# Reshaping a nanobody against a restriction endonuclease

Our target is a restriction endonuclease from Fusobacteriia, or possibly one domain of it.

Target sequence: MDYRDLNIGDKIGNKDIAELFLCSNQGGVRKSKKTNTIVLIAKFDNCSYKHRKEGDTLYFTGMGKKGNQEMKRQNKSILNAADEGFALHLFEVYEEGTYEYAGEVELADIPLVEEQADDTGAMRDVFMFPLKKRNK

Starting nanobody, numbered sequentially like the target: QVKLEESGGGLVQAGRSLRLSCAASEHTESYDYMGWFRQAPGKERESVAVISYDGSRTSYADSVKGRFTISRDNAKKTLYLQMNSLKPEDTAVYYCAAFNYDSLSSSSWGQGTQVTVSS

Structure prediction before any mutation:
């Protein structure tokens, strides 16, 4: 099965994502040069990153568990995806172990910044990446 | 480090407008972005609007899209926020900031200006 055969709403496992996209099976941002894709995992089930859906936009919280986040590594990959020729693919997790395909997305605007608590309750600044579904 | 000073806050009736200004002590070209942030009592600080140095790129929180407009005048070293159709939920302390995404810890912040919107 090719990842291009996925339909919005399909529910698959973490192992299936890694096999389809040829990417890591860990983390919220999974870049693959083999498929020219970046898989984004938005966990809504007790995750320390608070992603938000507002209208047709998902505000995806950047990576970085402690302290103010930095525009490096995974976060920079999201920011630069279009310029570097990487397609963003979104999965949403509402229940542990079940990854719902939300489709191909794109960064709609420059990131916003907001405060969020880390897993100890300490407040820090995080990036909020505005993602919209890419219409085909 | 640039000093930022907000002005233009106050008490205003719902549905009315306010314009906030943020004066910088020196030119801010070393910061890629400036922005307006707000903090309501008992809530976390949030972005309201962000603008690039040359003004070509902006982002807005969904709660203010279509009502608020960020702008800047680099010759006057001033950042603006035009707030139209104000709602009671816009009540907060509004902060001006200058920052770079790759160095958020070195951001400069103003002292804040209170905006209170009455019904």

Every structure and binding effect we discuss is computed, and none has been measured.

## Trial 1: V50I

We begin in the nanobody's CDR2 with V50I, which comes out ahead of the starting design in the prediction. Valine here packs against Ile110, in a loop of the target. Isoleucine keeps that contact and also reaches the target's Leu112, on the adjoining strand, although the binder's Ser47 stops packing against that leucine. The likely explanation is that one extra carbon covers more of a hydrophobic patch while preserving valine's branching near the backbone. This variant becomes the reference, our best design so far.

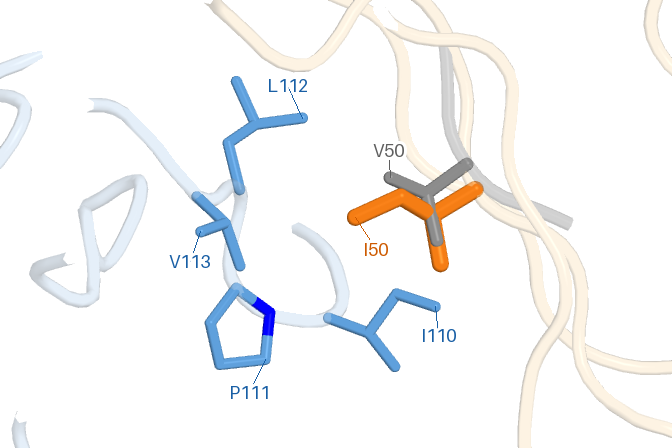
V50I beside the target's Ile110, Pro111, Leu112 and Val113, with the old side chain in gray, the new one in orange and target residues in blue. In every panel, a dashed line is a polar contact in that particular model; the text goes by what most predictions agree on, which may be fewer bonds.

## Trial 2: R57K

Staying in CDR2, we come to R57K, which is expected to enhance affinity. Arginine and lysine both pack against the target's Ile110, and both carry a positive charge, so the contacts don't tell us why lysine is preferred. Perhaps its slimmer chain lies more comfortably along a nonpolar neighbor. Lys57 joins Ile50 in the reference.

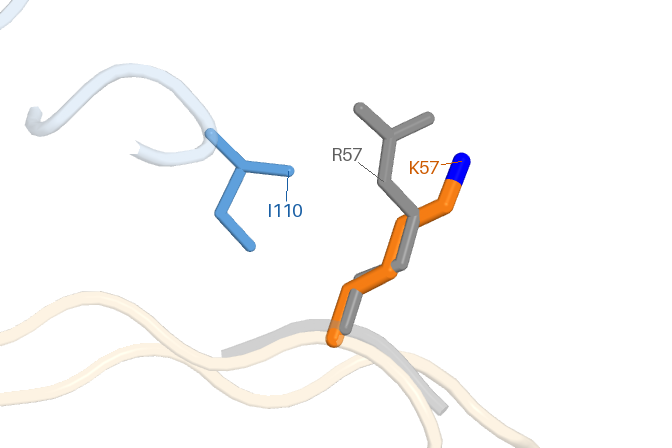
R57K next to Ile110 of the target.

## Trial 3: I50L, T58L, F99Y and Y101L

Together, I50L, T58L, F99Y and Y101L are predicted to be strongly deleterious. Look at position 101, in CDR3. The tyrosine packs against the target's Met71, Pro111 and Phe127, and hydrogen-bonds to the backbone of Pro111. Leucine still touches Met71 and Pro111, and forms a backbone-to-backbone hydrogen bond with Met71, but it loses both Phe127 and the bond to Pro111.

Meanwhile, the binder's Leu50 keeps the same partners, Leu58 stays marginal, and Tyr99 gains a contact with the target's Val113. In the framework, Arg45 loses a hydrogen bond to the target's Glu115, and Ser47 shifts its packing from Val113 to Leu112. Losing the ring and hydroxyl of Tyr101 is a plausible cause, though we can't separate it from the other substitutions. The reference stays.

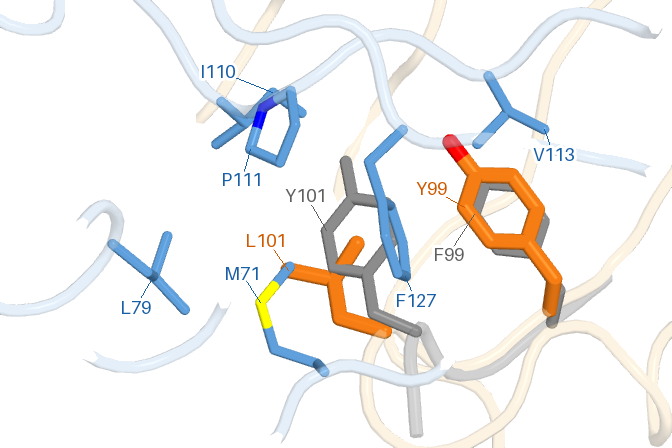
Y101L and F99Y with the target's Met71, Leu79, Ile110, Pro111, Val113 and Phe127.

## Trial 4: S52N

With S52N alone, the design comes out far behind in the prediction. This CDR2 serine has no steady contact with the target, and asparagine only grazes Ile110. Elsewhere, the binder's Leu104 picks up a contact with the target's Asp125. Neither observation explains so large an effect. The larger side chain might disturb the loop in this setting, but that is a guess. We keep serine.

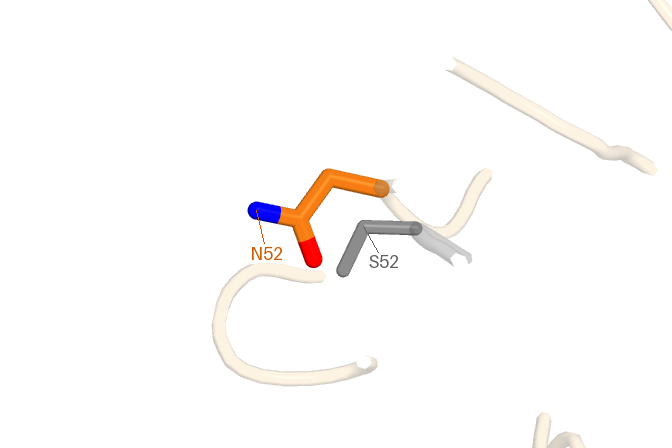
S52N, with no target residue near enough to be drawn.

## Trial 5: Y33L, K57R, T58M and L104P

The combination of Y33L, K57R, T58M and L104P is expected to reduce affinity sharply. The variant can't be placed on the target with confidence, so we can only ask what the old side chains do. In the reference, Tyr33 of CDR1 and Lys57 pack against the target's Ile110, Thr58 brushes Asp109 and Ile110, and Leu104 of CDR3 rests on Phe127. Both sites are therefore altered at once, and proline may also constrain the CDR3 backbone. None of these substitutions is kept.

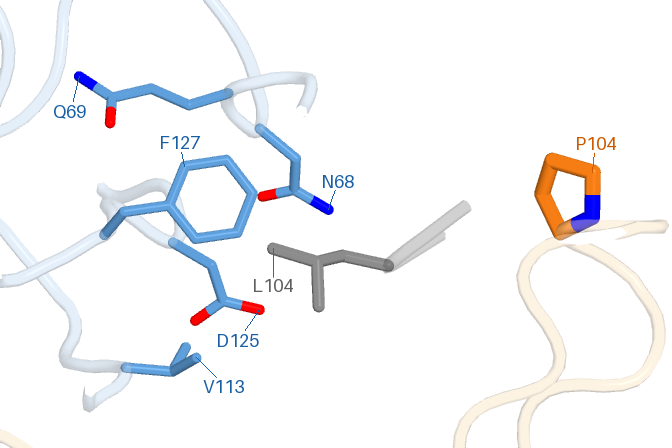
L104P, laid onto the earlier design's pose, near the target's Asn68, Gln69, Val113, Asp125 and Phe127.

## Trial 6: T58Y

Now take T58Y, which is predicted to be neutral. Threonine makes only glancing contact with the target's Asp109 and Ile110, and the much larger tyrosine does the same. This suggests a CDR2 position at the rim of the interface, with room for a ring but little for it to pack against. The reference retains Thr58.

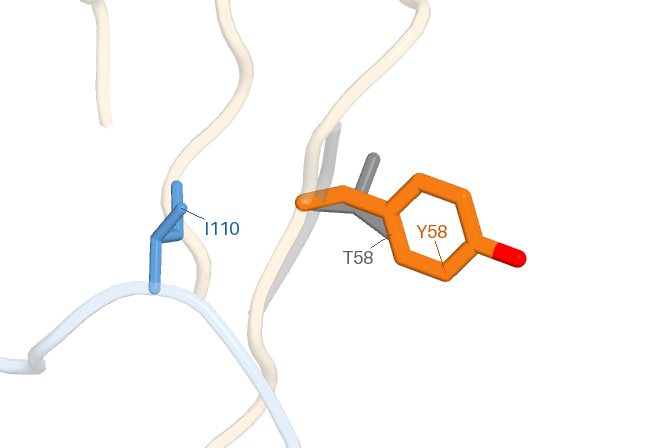
T58Y near the target's Ile110.

## Trial 7: Y33F, K57D, S59R and L104I

A variant carrying Y33F, K57D, S59R and L104I falls far behind in the prediction. It yields no reliable binding geometry. In the reference, Ser59 of CDR2 packs against the target's Ile110 and hydrogen-bonds to its backbone, a close fit that bulky arginine may be unable to reproduce. Aspartate at 57 shortens another side chain that touches Ile110, and brings negative charge toward the target's Asp109. The substitutions at 33 and 104 look milder, but they too alter residues that pack on Ile110 and Phe127, respectively. We can't single out a cause, and the reference is unchanged.

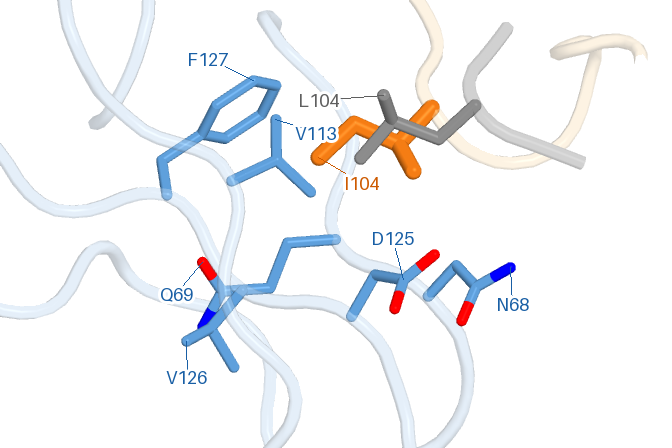
L104I with the target's Asn68, Gln69, Val113, Asp125, Val126 and Phe127.

## Trial 8: S105V

S105V, in CDR3, is expected to reduce affinity. Here we have a single substitution and a simple reading. Serine hydrogen-bonds to Asn68, in a target loop, while valine has no hydroxyl and merely skims that residue. We have probably given up a useful polar interaction and gained almost no packing in return. Ser105 stays.

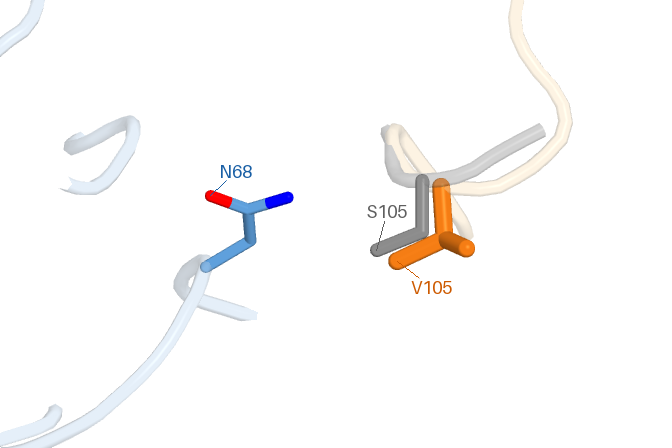
S105V beside Asn68 of the target.

## Trial 9: I51E, S52N, T58W and S103N

As a group, I51E, S52N, T58W and S103N are predicted to be beneficial. The contacts offer little explanation. In CDR2, Glu51 just reaches the target's Ile110, where isoleucine had no steady contact, and Trp58 brushes Asp109 and Ile110 as threonine did. Positions 52 and 103, the latter in CDR3, have no steady target contact before or after.

Notice that S52N, so unfavorable alone in the prediction, is part of this group. Its effect apparently depends on its neighbors, perhaps through the shape of CDR2. We can't credit any one substitution, and all four enter the reference.

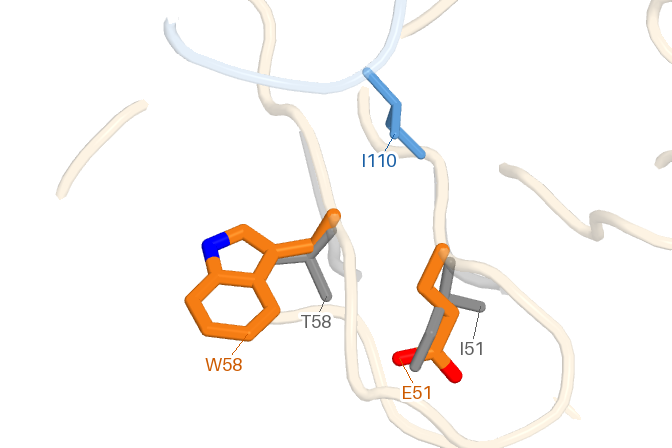
T58W and I51E near the target's Ile110.

## Trial 10: D102L

For D102L, in CDR3, the predicted effect is strongly deleterious. Aspartate only lightly touches the target's Met71, whereas leucine packs against Lys72. Other changes even look helpful: the binder's Ser47 regains Leu112, its Lys65 forms a salt bridge with Asp109, and its Glu46 no longer sits close to the like-charged Glu114.

So added contacts don't guarantee a better prediction, and these don't account for the outcome. Aspartate may help shape CDR3, or suit the positive charge of the nearby lysine. We keep Asp102.

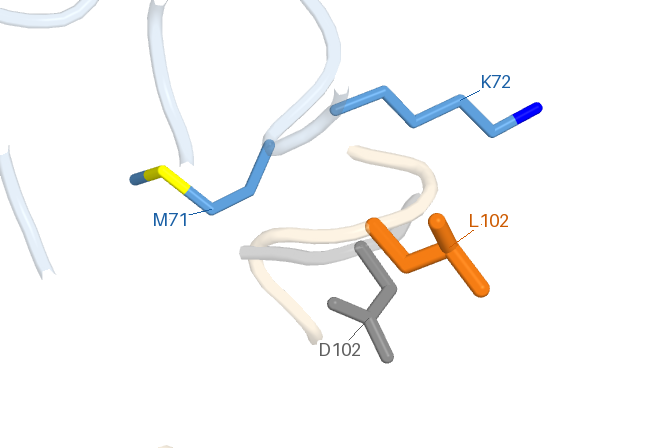
D102L with the target's Met71 and Lys72.

## Trial 11: N52F, Y101F, D102E and L104G

A large drop in affinity is expected when N52F, Y101F, D102E and L104G are combined. No dependable complex emerges, so we reason from the reference. Phenylalanine at 101 lacks the hydroxyl that can bond to the backbone of the target's Pro111. Glycine at 104 removes the side chain that packs against Asn68 and Phe127, and may loosen the loop. Positions 52 and 102 have little direct contact, yet each has already proved sensitive to substitution. Any of these could contribute, and we carry none forward.

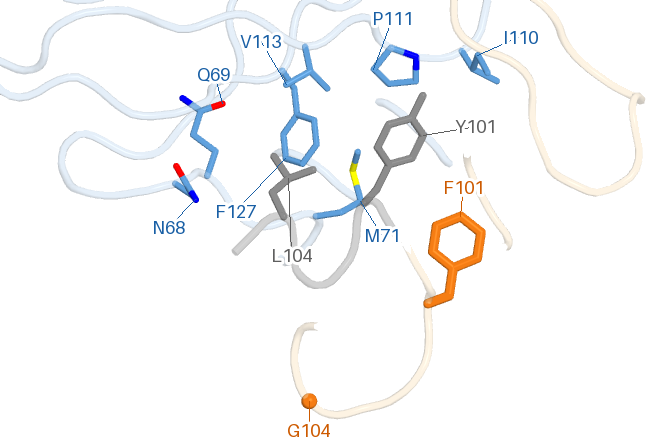
Y101F and L104G, laid onto the earlier design's pose, with the target's Asn68, Gln69, Met71, Ile110, Pro111, Val113 and Phe127.

## Trial 12: I50L, N52S, K57R and S59G

Back in CDR2, the set I50L, N52S, K57R and S59G comes out far behind in the prediction. Leu50 still packs against the target's Ile110 and Leu112, and position 52 remains out of contact. But Arg57 only grazes Ile110, and Gly59 loses serine's hydrogen bond to Ile110 along with its packing on Ile110 and Leu112. The binder's Ser47 trades packing on Val113 for Leu112, and its Lys65 gains a salt bridge with Asp109. A looser hold around Ile110 seems a reasonable explanation, though no single substitution is isolated. The reference stands.

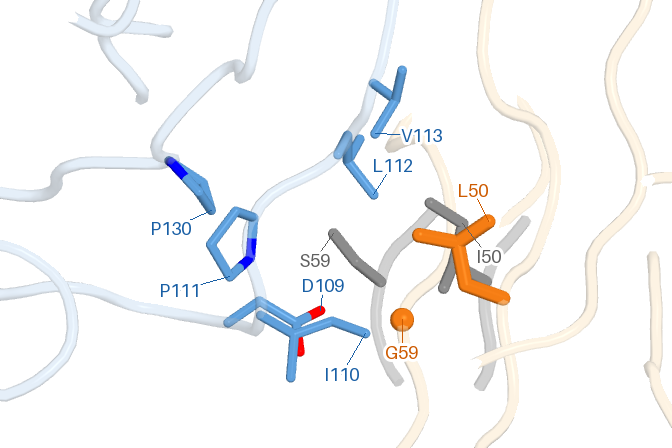
I50L and S59G with the target's Asp109, Ile110, Pro111, Leu112, Val113 and Pro130.

## Trial 13: Y33M, I50M, S59I and Y101W

The prediction for Y33M, I50M, S59I and Y101W together is strongly deleterious. The variant's position on the target is too uncertain for us to read new contacts. In the reference, positions 33, 50 and 59 all meet the target's Ile110, while Tyr101 fits against Met71, Pro111 and Phe127. The replacements are all hydrophobic, but they change shape and remove hydroxyl groups, which suggests that this surface asks for more than nonpolar bulk. We retain the reference.

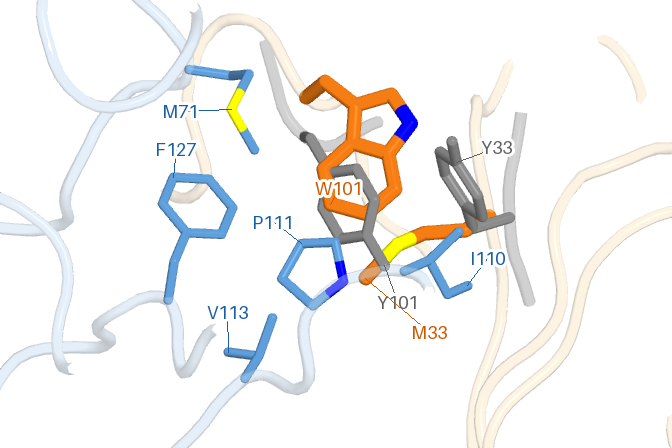
Y101W and Y33M with the target's Met71, Ile110, Pro111, Val113 and Phe127.

## Trial 14: W58Y

W58Y comes out about level with the reference in the prediction. Either ring makes only light contact with the target's Asp109 and Ile110. That agrees with the neutral prediction for T58Y, and suggests that the earlier group's gain doesn't need tryptophan in particular. Trp58 remains.

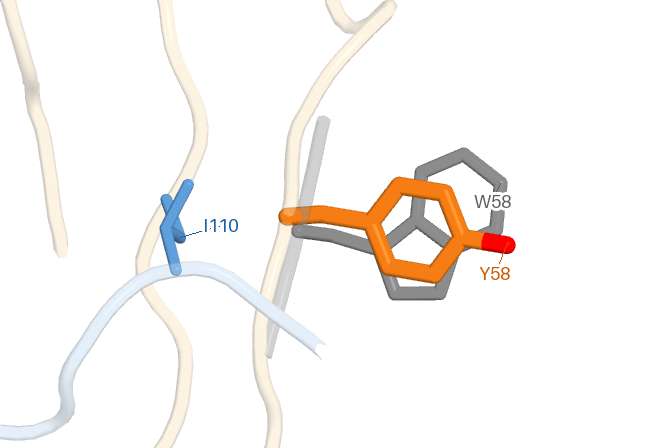
W58Y near Ile110 of the target.

## Trial 15: I50V, N52S, K57R and W58T

Restoring starting residues through I50V, N52S, K57R and W58T is expected to reduce affinity substantially. Val50 keeps the target's Ile110 but loses Leu112. Arg57 still packs on Ile110, Ser52 now grazes it, and Thr58 remains peripheral. The outcome fits the earlier predicted gains from Ile50 and Lys57, although the reversions are tested together. Glu51 and Asn103 are still present, so they are evidently not enough to hold the advantage. The reference is unchanged.

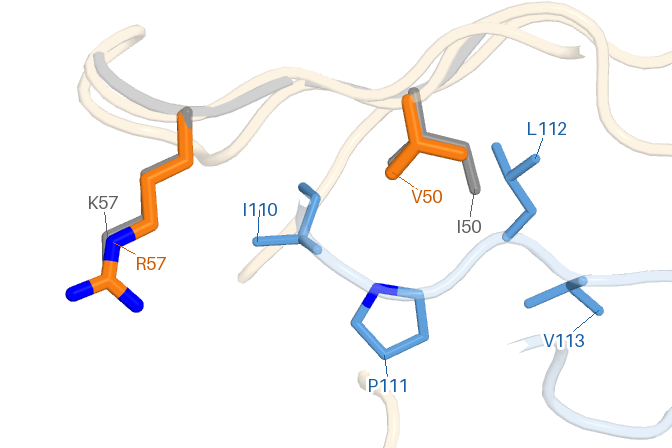
I50V and K57R with the target's Ile110, Pro111, Leu112 and Val113.

## What the predictions favor

Our best design is the one from trial 9, carrying V50I, I51E, S52N, R57K, T58W and S103N. It comes out far ahead of the starting nanobody in the prediction, with a confidently modelled interface.

Final sequence: QVKLEESGGGLVQAGRSLRLSCAASEHTESYDYMGWFRQAPGKERESVAIENYDGSKWSYADSVKGRFTISRDNAKKTLYLQMNSLKPEDTAVYYCAAFNYDNLSSSSWGQGTQVTVSS

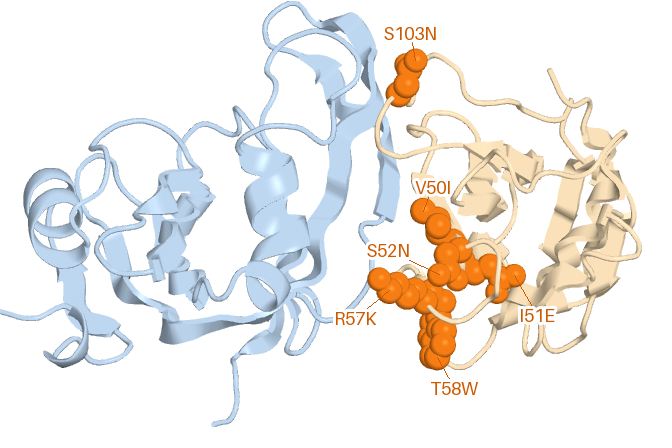
The whole final complex, with the target in pale blue, the binder in pale orange and side chains that differ from the start as orange spheres.

So what does this target want? Around its Ile110 and Leu112, the predictions favor closely fitted packing: isoleucine over valine at binder position 50, and lysine over arginine at 57. Tyr33 and the small, hydrogen-bonding Ser59 complete that patch. In CDR3, the favored design places Tyr101 against the target's Met71, Pro111 and Phe127, the nonpolar Leu104 against Asn68 and Phe127, and the hydroxyl of Ser105 toward Asn68. Positions 33, 59, 101 and 104 are only ever changed in groups, so their individual needs remain inferences.

The framework also carries the modelled interface, though no trial substitutes it. The binder's Arg45 and Ser47 pair with the backbone of the target strand at Glu115 and Val113, and Arg45 forms salt bridges with Glu115 and Asp125. Its Phe37 packs on Val113, Glu44 on Glu115 and Met123, and Asp62 on Glu54 and Tyr59.

The predictions argue against replacing Asp102 with leucine or Ser105 with valine, against introducing Asn52 without its accompanying substitutions, and against changing several packing residues at once. Position 58 is more forgiving. Above all, they favor a snug hydrophobic fit around the target's Ile110, with the surrounding hydrogen bonds preserved.